A binder for this site on the CinA C-terminal domain-containing protein from Pseudomonadota has to satisfy two kinds of chemistry. A helical patch rich in alanine and leucine offers nonpolar surface, while beside it acidic and basic side chains sit close together, so a charge that attracts one neighbor may repel another.

Target sequence: MPAKRPLNQVELLLQCCRELGIKLRTAESCTAGAVAARLASVSGASDVLDRGWITYSNQAKTDELDVPEALLLAHGAVSETVVRAMAEGAAKQQKNTCCIAISGIAGPNGGTDDKPVGTVWMAVCFSDVKVLRSKKFLFQGSRDAIQIQAVDMAVNFLLEIIQT

Starting nanobody (VHH): QVQLVESGGGLVQAGGSLRLSCAASGSITNILVSGWYRQAPGKERELVAAITIDGSGTYADSVKGRFTISRDNAKNTVYLQMNSLKPEDTAVYYCNFVLIEIYGLRRRLHQYWGKGTPVTVSS

In silico complex, binder last:
């Protein structure tokens, strides 16, 4: 066969998931469903993308993903502890399922000295919480720019975890 | 298993103080956070205060400055000192522990709840 054009990162992610029998879930706060939308924009995404939650409020994180309210009060929504709880809540013990959770400050308001605008935590959890990884990012620019960078990085973070 | 027992509730006049205690027993490992919630008749349960394992306390706006959460790690006990009590503080108070439980290669967040201790603040 002649060489095909290189796959973009979303196409590669979906192909890797298909080959490994992995379903994807998203739990999104500041990106408001844009990660799920990015995944769904590729033909055949329905083989891989199972579901997502938009948990924009703290109450939604508790109600939908079982994030304990005490964690939200003690650490805030934009924290390693909370984003890990979001990812575990989204996994819900489902086999062969990889979940990414995202919580951050897109701005222009809402930043603090220790969590400036652009601070975004992500966590990836495999089924039954056997694998859990989290990272903090600091993105630059306008609200739109921060959200776009977060979506791009979410895809890259998933791909990094799944290829290991 | 973990069991939580609250104590220290009762009847008090407005402006008074009470100290609630929550003693945890059983196999207590990997505590992430402990908290106090309250539920007034006909209302939803609400979080009042939370404390991390290293002792950092955080409060709901309605009680900030009046209530203090603390812990004794040696006794696995969490306390709620309630000062300047108001009739609006009348509720059943529940303590909560959030733990990571490990089952072989699996880990899960698990919440444990006490049975509650009633507090009545009369005007």
């Amino acid at each position: 066969m002649p060489a095909k054009r290189p796959l973009n990162q979303v196409e590669l992610l979906l192909q890797c998931c298909r080959e490994l029998g992995i379903k994807l879930r998203t739990a999104e706060s500041c990106t408001a469903g844009a990660v799920a939308a990015r995944l769904a924009s590729v033909s055949g995404a329905s083989d891989v993308l199972d579901r997502g939650w938009i948990t924009y409020s703290n109450q939604a994180k508790t109600d939908e993903l079982d994030v304990p309210e005490a964690l939200l009060l003690a650490h805030g929504a934009v924290s390693e502890t909370v984003v890990r709880a979001m990812a575990e809540g989204a996994a819900k013990q489902q086999k062969n399922t990889c979940c990414i959770a995202i919580s951050g400050i897109a701005g222009p308001n809402g930043g603090t000295d220790d969590k400036p605008v652009g601070t975004v935590w992500m966590a990836v959890c495999f089924s039954d919480v056997k694998v859990l990884r989290s990272k903090k990012f600091l993105f630059q620019g306008s609200r739109d720019a921060i959200q776009i960078q977060a979506v791009d990085m979410a895809v890259n973070f998933l791909l990094e975890i799944i290829q290991t | 298993q973990v069991q939580l027992v609250e104590s220290g509730g009762g009847l008090v006049q407005a402006g008074g103080s009470l100290r609630l205690s929550c003693a945890a027993s059983g196999s207590i490992t990997n505590i992430l956070v402990s908290g106090w919630y309250r539920q007034a008749p006909g209302k939803e349960r609400e979080l009042v205060a939370a404390i991390t394992i290293d002792g950092s306390g955080t409060y709901a706006d309605s009680v900030k400055g009046r209530f203090t959460i603390s812990r004794d790690n040696a006794k696995n006990t969490v306390y709620l000192q309630m000062n300047s009590l108001k009739p609006e503080d009348t509720a059943v108070y529940y303590c909560n522990f959030v733990l990571i439980e490990i089952y072989g290669l699996r880990r899960r967040l698990h919440q444990y709840w006490g049975k509650g201790t009633p507090v009545t603040v009369s005007s």

Numbering runs sequentially along each chain rather than by an antibody scheme. The structures and binding effects here are model predictions, and experiments might disagree with them.

At the start, the binder's CDR1, CDR2 and framework residues Tyr37 and Leu47 cover the target stretch from Glu69 to Leu73, while CDR3 reaches from target Pro68 to the charged region. Each round makes its substitutions in the working design, the best binder so far, and is compared with it.

## Round 1: positions 50 and 107

Note on Ala50 to Trp with Arg107 to Lys: predicted binding goes sharply down. The variant has no reliable docked structure. Ala50 in CDR2 lies against target Ala70 and Leu73, where an indole probably cannot fit. Lysine may also alter the salt bridge from CDR3's Arg107 to target Glu88, and the two effects cannot be separated.

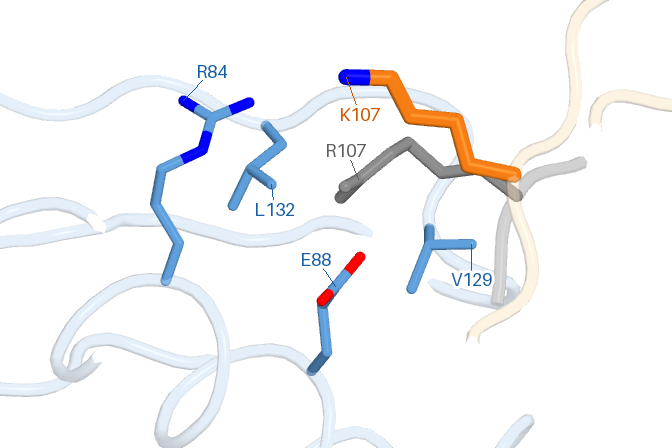
Arg107 to Lys, overlaid on the earlier pose near target Arg84, Glu88 and Val129, with the old side chain gray, the new one orange and target residues blue. Throughout, dashed lines are the polar contacts of just the one model drawn; a bond that most other predictions lack is treated as absent in the text.

## Round 2: position 33

Basically, Val33 to Ala pushes predicted binding far upward. This CDR1 residue keeps its contact with target Ala70 and gives up Leu71, while Arg107 loses its salt bridge to target Glu88. In exchange, binder Leu32 gains packing on target Thr81 and a backbone hydrogen bond to His75, and binder Ala50 reaches target Ala74. Removing two methyl groups seems to let the surfaces settle closer. Ala33 is carried forward.

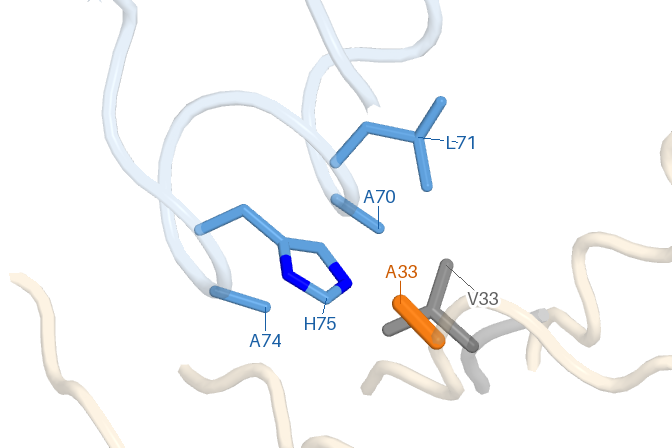
Val33 to Ala beside target Ala70, Leu71, Ala74 and His75.

## Round 3: positions 58, 106, 108 and 109

What is modeled here is Thr58 to Ile, Arg106 to Trp, Arg108 to Trp and Leu109 to Val, and the set appears to impair binding severely. No dependable pose emerges. Isoleucine lacks the hydroxyl with which Thr58 in CDR2 bonds to the backbone of target Leu73, and bulky tryptophans replace arginines lying against target Lys130 and Gln93. Any of the four could be responsible.

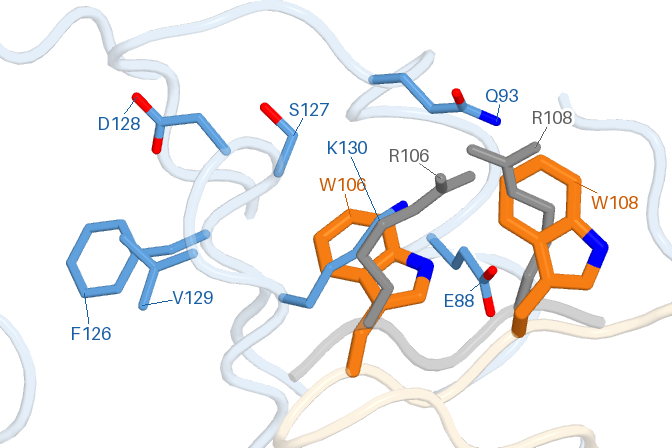
Arg106 to Trp and Arg108 to Trp, overlaid on the earlier pose near target Gln93, Asp128 and Lys130.

## Round 4: position 109

The binder with Leu109 to Ser is predicted to be a much weaker hit than the working design. Leu109 in CDR3 packs against target Pro68 and Ala85, and its backbone bonds to Glu88. The variant's placement is uncertain, but small, polar serine presumably leaves that nonpolar surface uncovered.

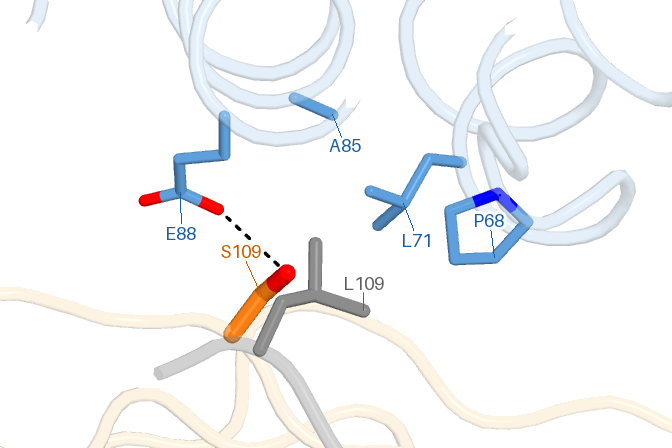
Leu109 to Ser with target Pro68, Leu71, Ala85 and Glu88.

## Round 5: position 32

For the Leu32 to Ile variant, predicted affinity falls steeply. Isoleucine still touches target Leu71 and keeps the backbone bond to His75, but misses Thr81. Binder Leu109 also loses its bond to target Glu88, though Leu105 gains contact with target Lys130. Branching nearer the backbone apparently gives the wrong shape despite equal size.

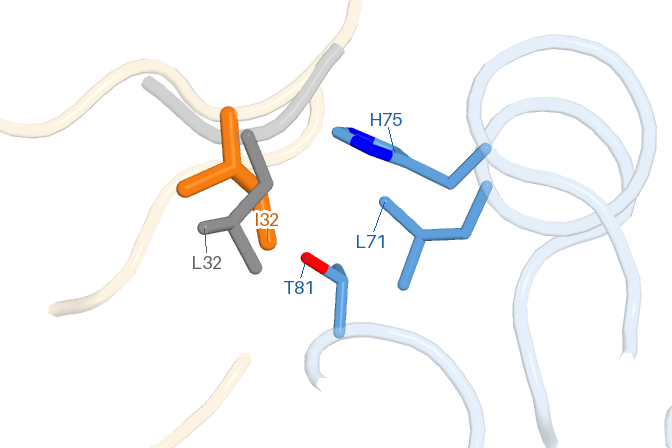
Leu32 to Ile with target Leu71, His75 and Thr81.

## Round 6: position 98

Note on Val98 to Leu: computed binding drops a long way. Val98 in CDR3 rests on target Pro68 and Leu71, and with leucine the model cannot place the binder with confidence. The space seems too tight for one more carbon.

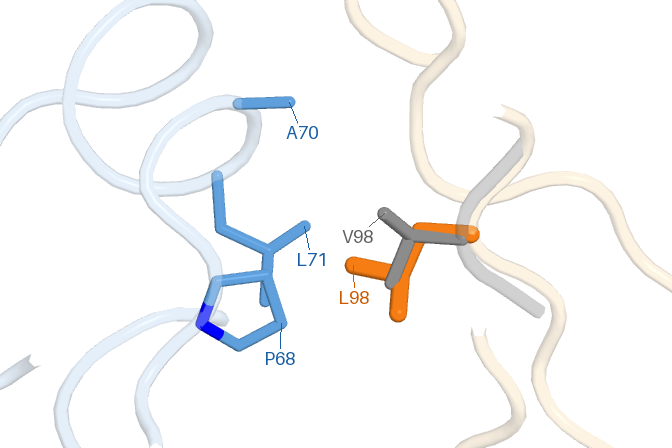
Val98 to Leu, overlaid on the earlier pose near target Pro68, Ala70 and Leu71.

## Round 7: positions 98 and 106

Basically, Val98 to Arg with Arg106 to Gly pushes modeled binding far downward. The docking is again unresolved. A long, charged side chain at target Pro68 and Leu71 would fit the crowding explanation, but glycine also removes the side chain that lay against target Lys130.

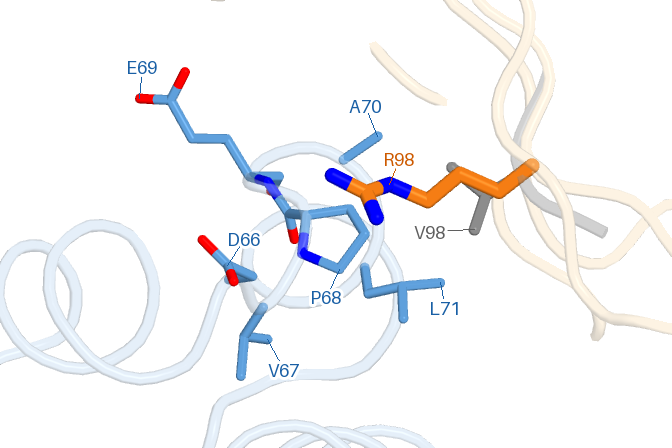
Val98 to Arg, overlaid on the earlier pose near target Pro68, Glu69 and Leu71.

## Round 8: positions 28, 53, 54 and 109

Modeled here are Ile28 to Val, Ile53 to Gly, Asp54 to Glu and Leu109 to Ile, which together appear to enhance binding. The first three, in CDR1 and CDR2, make no lasting target contact before or after. Ile109 preserves leucine's contacts and adds packing on target Glu88. That may help, as may changes in loop shape, but no substitution is isolated. All four are carried forward.

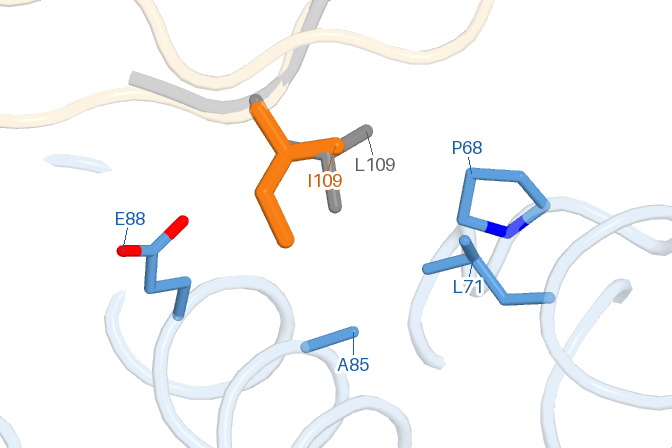
Leu109 to Ile with target Pro68, Leu71, Ala85 and Glu88.

## Round 9: positions 105 and 109

The binder with Leu105 to Gly and Ile109 to Leu is a stronger predicted hit than the working design. Leu105 in CDR3 only grazes target Val129 and Lys130, and glycine grazes just Lys130. Restoring Leu109 gives up the extra packing on target Glu88, and binder Arg106 now sits near the like-charged target Lys95. These contacts do not explain the gain, although glycine might ease the loop's turn. Both substitutions stay.

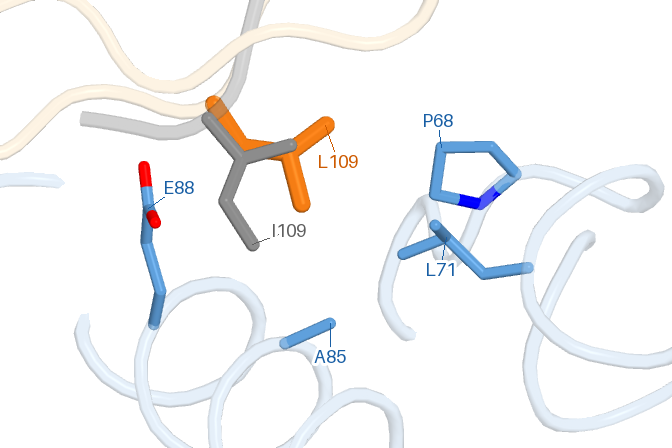
Ile109 to Leu with target Pro68, Leu71, Ala85 and Glu88.

## Round 10: position 107

For the Arg107 to Leu variant, computed affinity falls markedly. Arg107 sits near target Arg84, so removing its charge might look helpful. Yet leucine hardly reaches target Glu88, and binder Arg106 loses its packing and salt bridge with target Asp128, while Arg108 gains a hydrogen bond to target Gln93. Arg107 may help hold its neighbor in position.

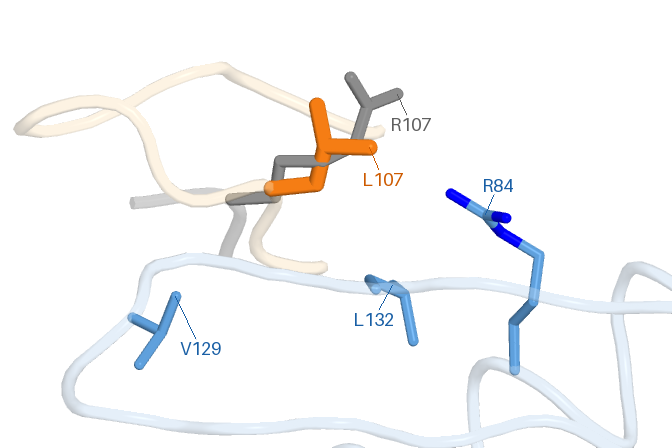
Arg107 to Leu near target Arg84, Val129 and Leu132.

## Round 11: position 59

Note on Tyr59 to Leu: predicted binding stays about where it is. Either side chain at this CDR2 position only brushes target Leu73, so little seems to be at stake. The working design keeps Tyr59.

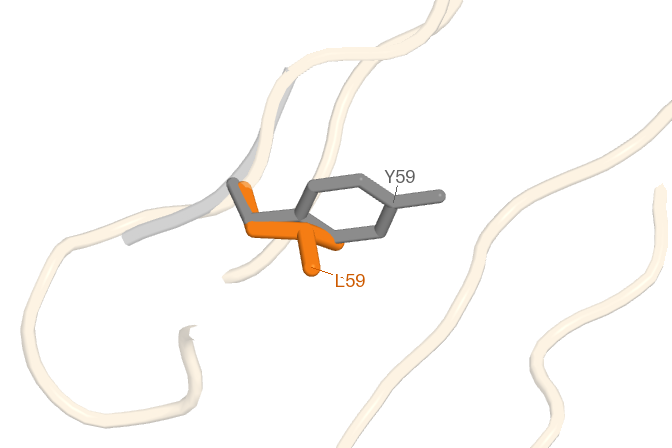
Tyr59 to Leu, with no target residue close enough to draw.

## Round 12: positions 107 and 111

Basically, Arg107 to Phe with Gln111 to Met drives predicted binding far downward. Phenylalanine gains packing on target Arg84 and Ala85, and Met111 in CDR3 touches target Pro68 as glutamine does. Binder Arg106, however, stops packing on target Asp128. The echo of round 10 suggests that a nonpolar residue at 107 unsettles the loop, though methionine may contribute.

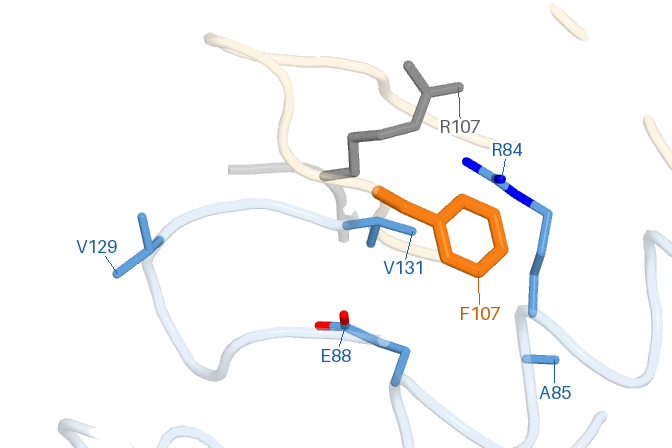
Arg107 to Phe near target Arg84, Ala85 and Glu88.

## Round 13: positions 50, 58, 106 and 108

This model carries Ala50 to Leu, Thr58 to Leu, Arg106 to Glu and Arg108 to Tyr, and binding appears greatly impaired. It yields no trustworthy arrangement of the two proteins. The leucines add bulk around target Leu73 and remove a hydrogen-bonding hydroxyl, while both arginines that now form salt bridges with target Asp128 are gone. Each is a plausible cause.

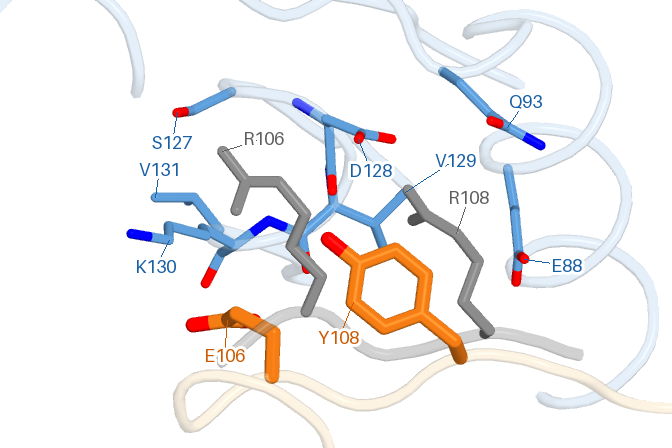
Arg106 to Glu and Arg108 to Tyr, overlaid on the earlier pose near target Gln93, Asp128 and Lys130.

## Round 14: positions 58, 104, 107 and 108

The binder with Thr58 to Ile, Gly104 to Asn, Arg107 to Tyr and Arg108 to Asn is expected to be a far weaker hit. Its binding mode is undetermined. Gly104 in CDR3 scarcely meets target Lys130, so likelier causes are the missing hydroxyl at target Leu73 and the loss of two arginines, one paired with target Asp128.

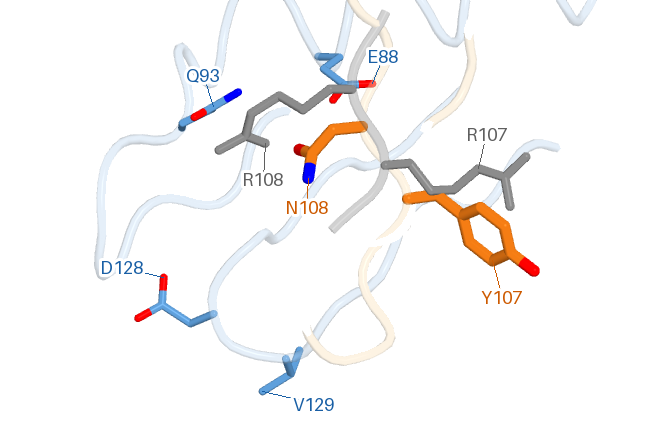
Arg107 to Tyr and Arg108 to Asn near target Glu88, Gln93, Asp128 and Val129.

## Round 15: positions 50 and 108

For the variant with Ala50 to Phe and Arg108 to Lys, predicted affinity plunges. No convincing complex forms in the model. Lysine retains the charge facing target Asp128, so suspicion falls on a ring crowding target Ala70, Leu73 and Ala74. Still, position 50 is never enlarged on its own.

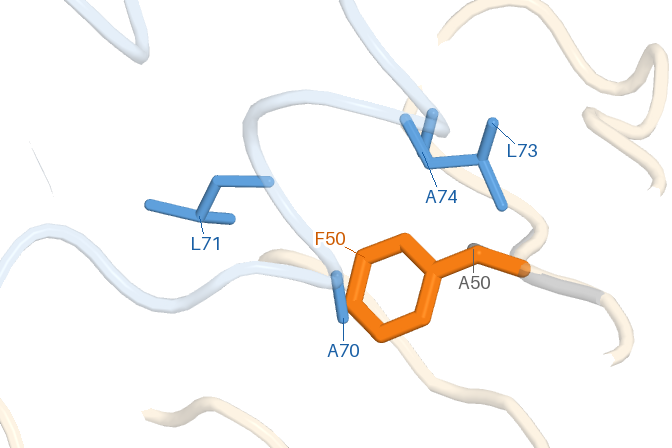
Ala50 to Phe, overlaid on the earlier pose near target Ala70, Leu73 and Ala74.

## Round 16: positions 106 and 108

Note on Arg106 to Glu with Arg108 to Asn: modeled binding goes down. Glu106 still packs on target Lys130, but Asn108 has no stable contact, both salt bridges to target Asp128 vanish, and binder Leu109 loses its bond to target Glu88. Pairing with the aspartate seems worth more than avoiding the nearby lysines.

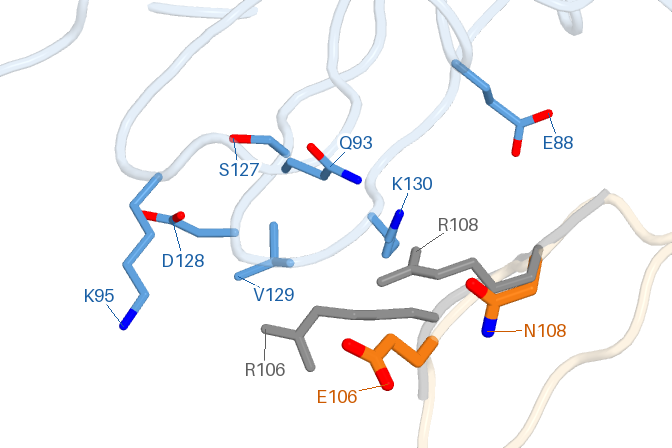
Arg106 to Glu and Arg108 to Asn near target Gln93, Lys95, Asp128 and Lys130.

## What the target wants

The best design comes from round 9 and carries Ile28 to Val, Val33 to Ala, Ile53 to Gly, Asp54 to Glu and Leu105 to Gly. It is predicted to bind far better than the start, with a confidently modeled interface.

Final sequence: QVQLVESGGGLVQAGGSLRLSCAASGSVTNILASGWYRQAPGKERELVAAITGEGSGTYADSVKGRFTISRDNAKNTVYLQMNSLKPEDTAVYYCNFVLIEIYGGRRRLHQYWGKGTPVTVSS

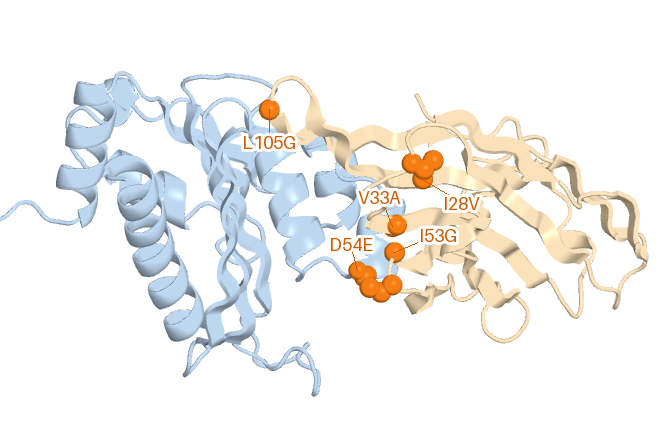
The final complex, with the target pale blue, the binder pale orange and side chains that differ from the start as orange spheres.

Over the target's helical patch, the predictions favor closely fitted nonpolar side chains on the binder: leucine at 32, alanine at 33, valine at 98 and leucine or isoleucine at 109. Ala50 and hydrogen-bonding Thr58 also look worth keeping, though they are only tested in combinations. Binder Tyr37, Leu47 and Thr52 complete this face and are never varied.

At the charged region, the predictions favor binder arginines at 106 and 108 to pair with target Asp128, and another at 107 that may support the loop. They argue against extra bulk at 33, 50 or 98, serine at 109, and removing those arginines just because positive target residues lie nearby.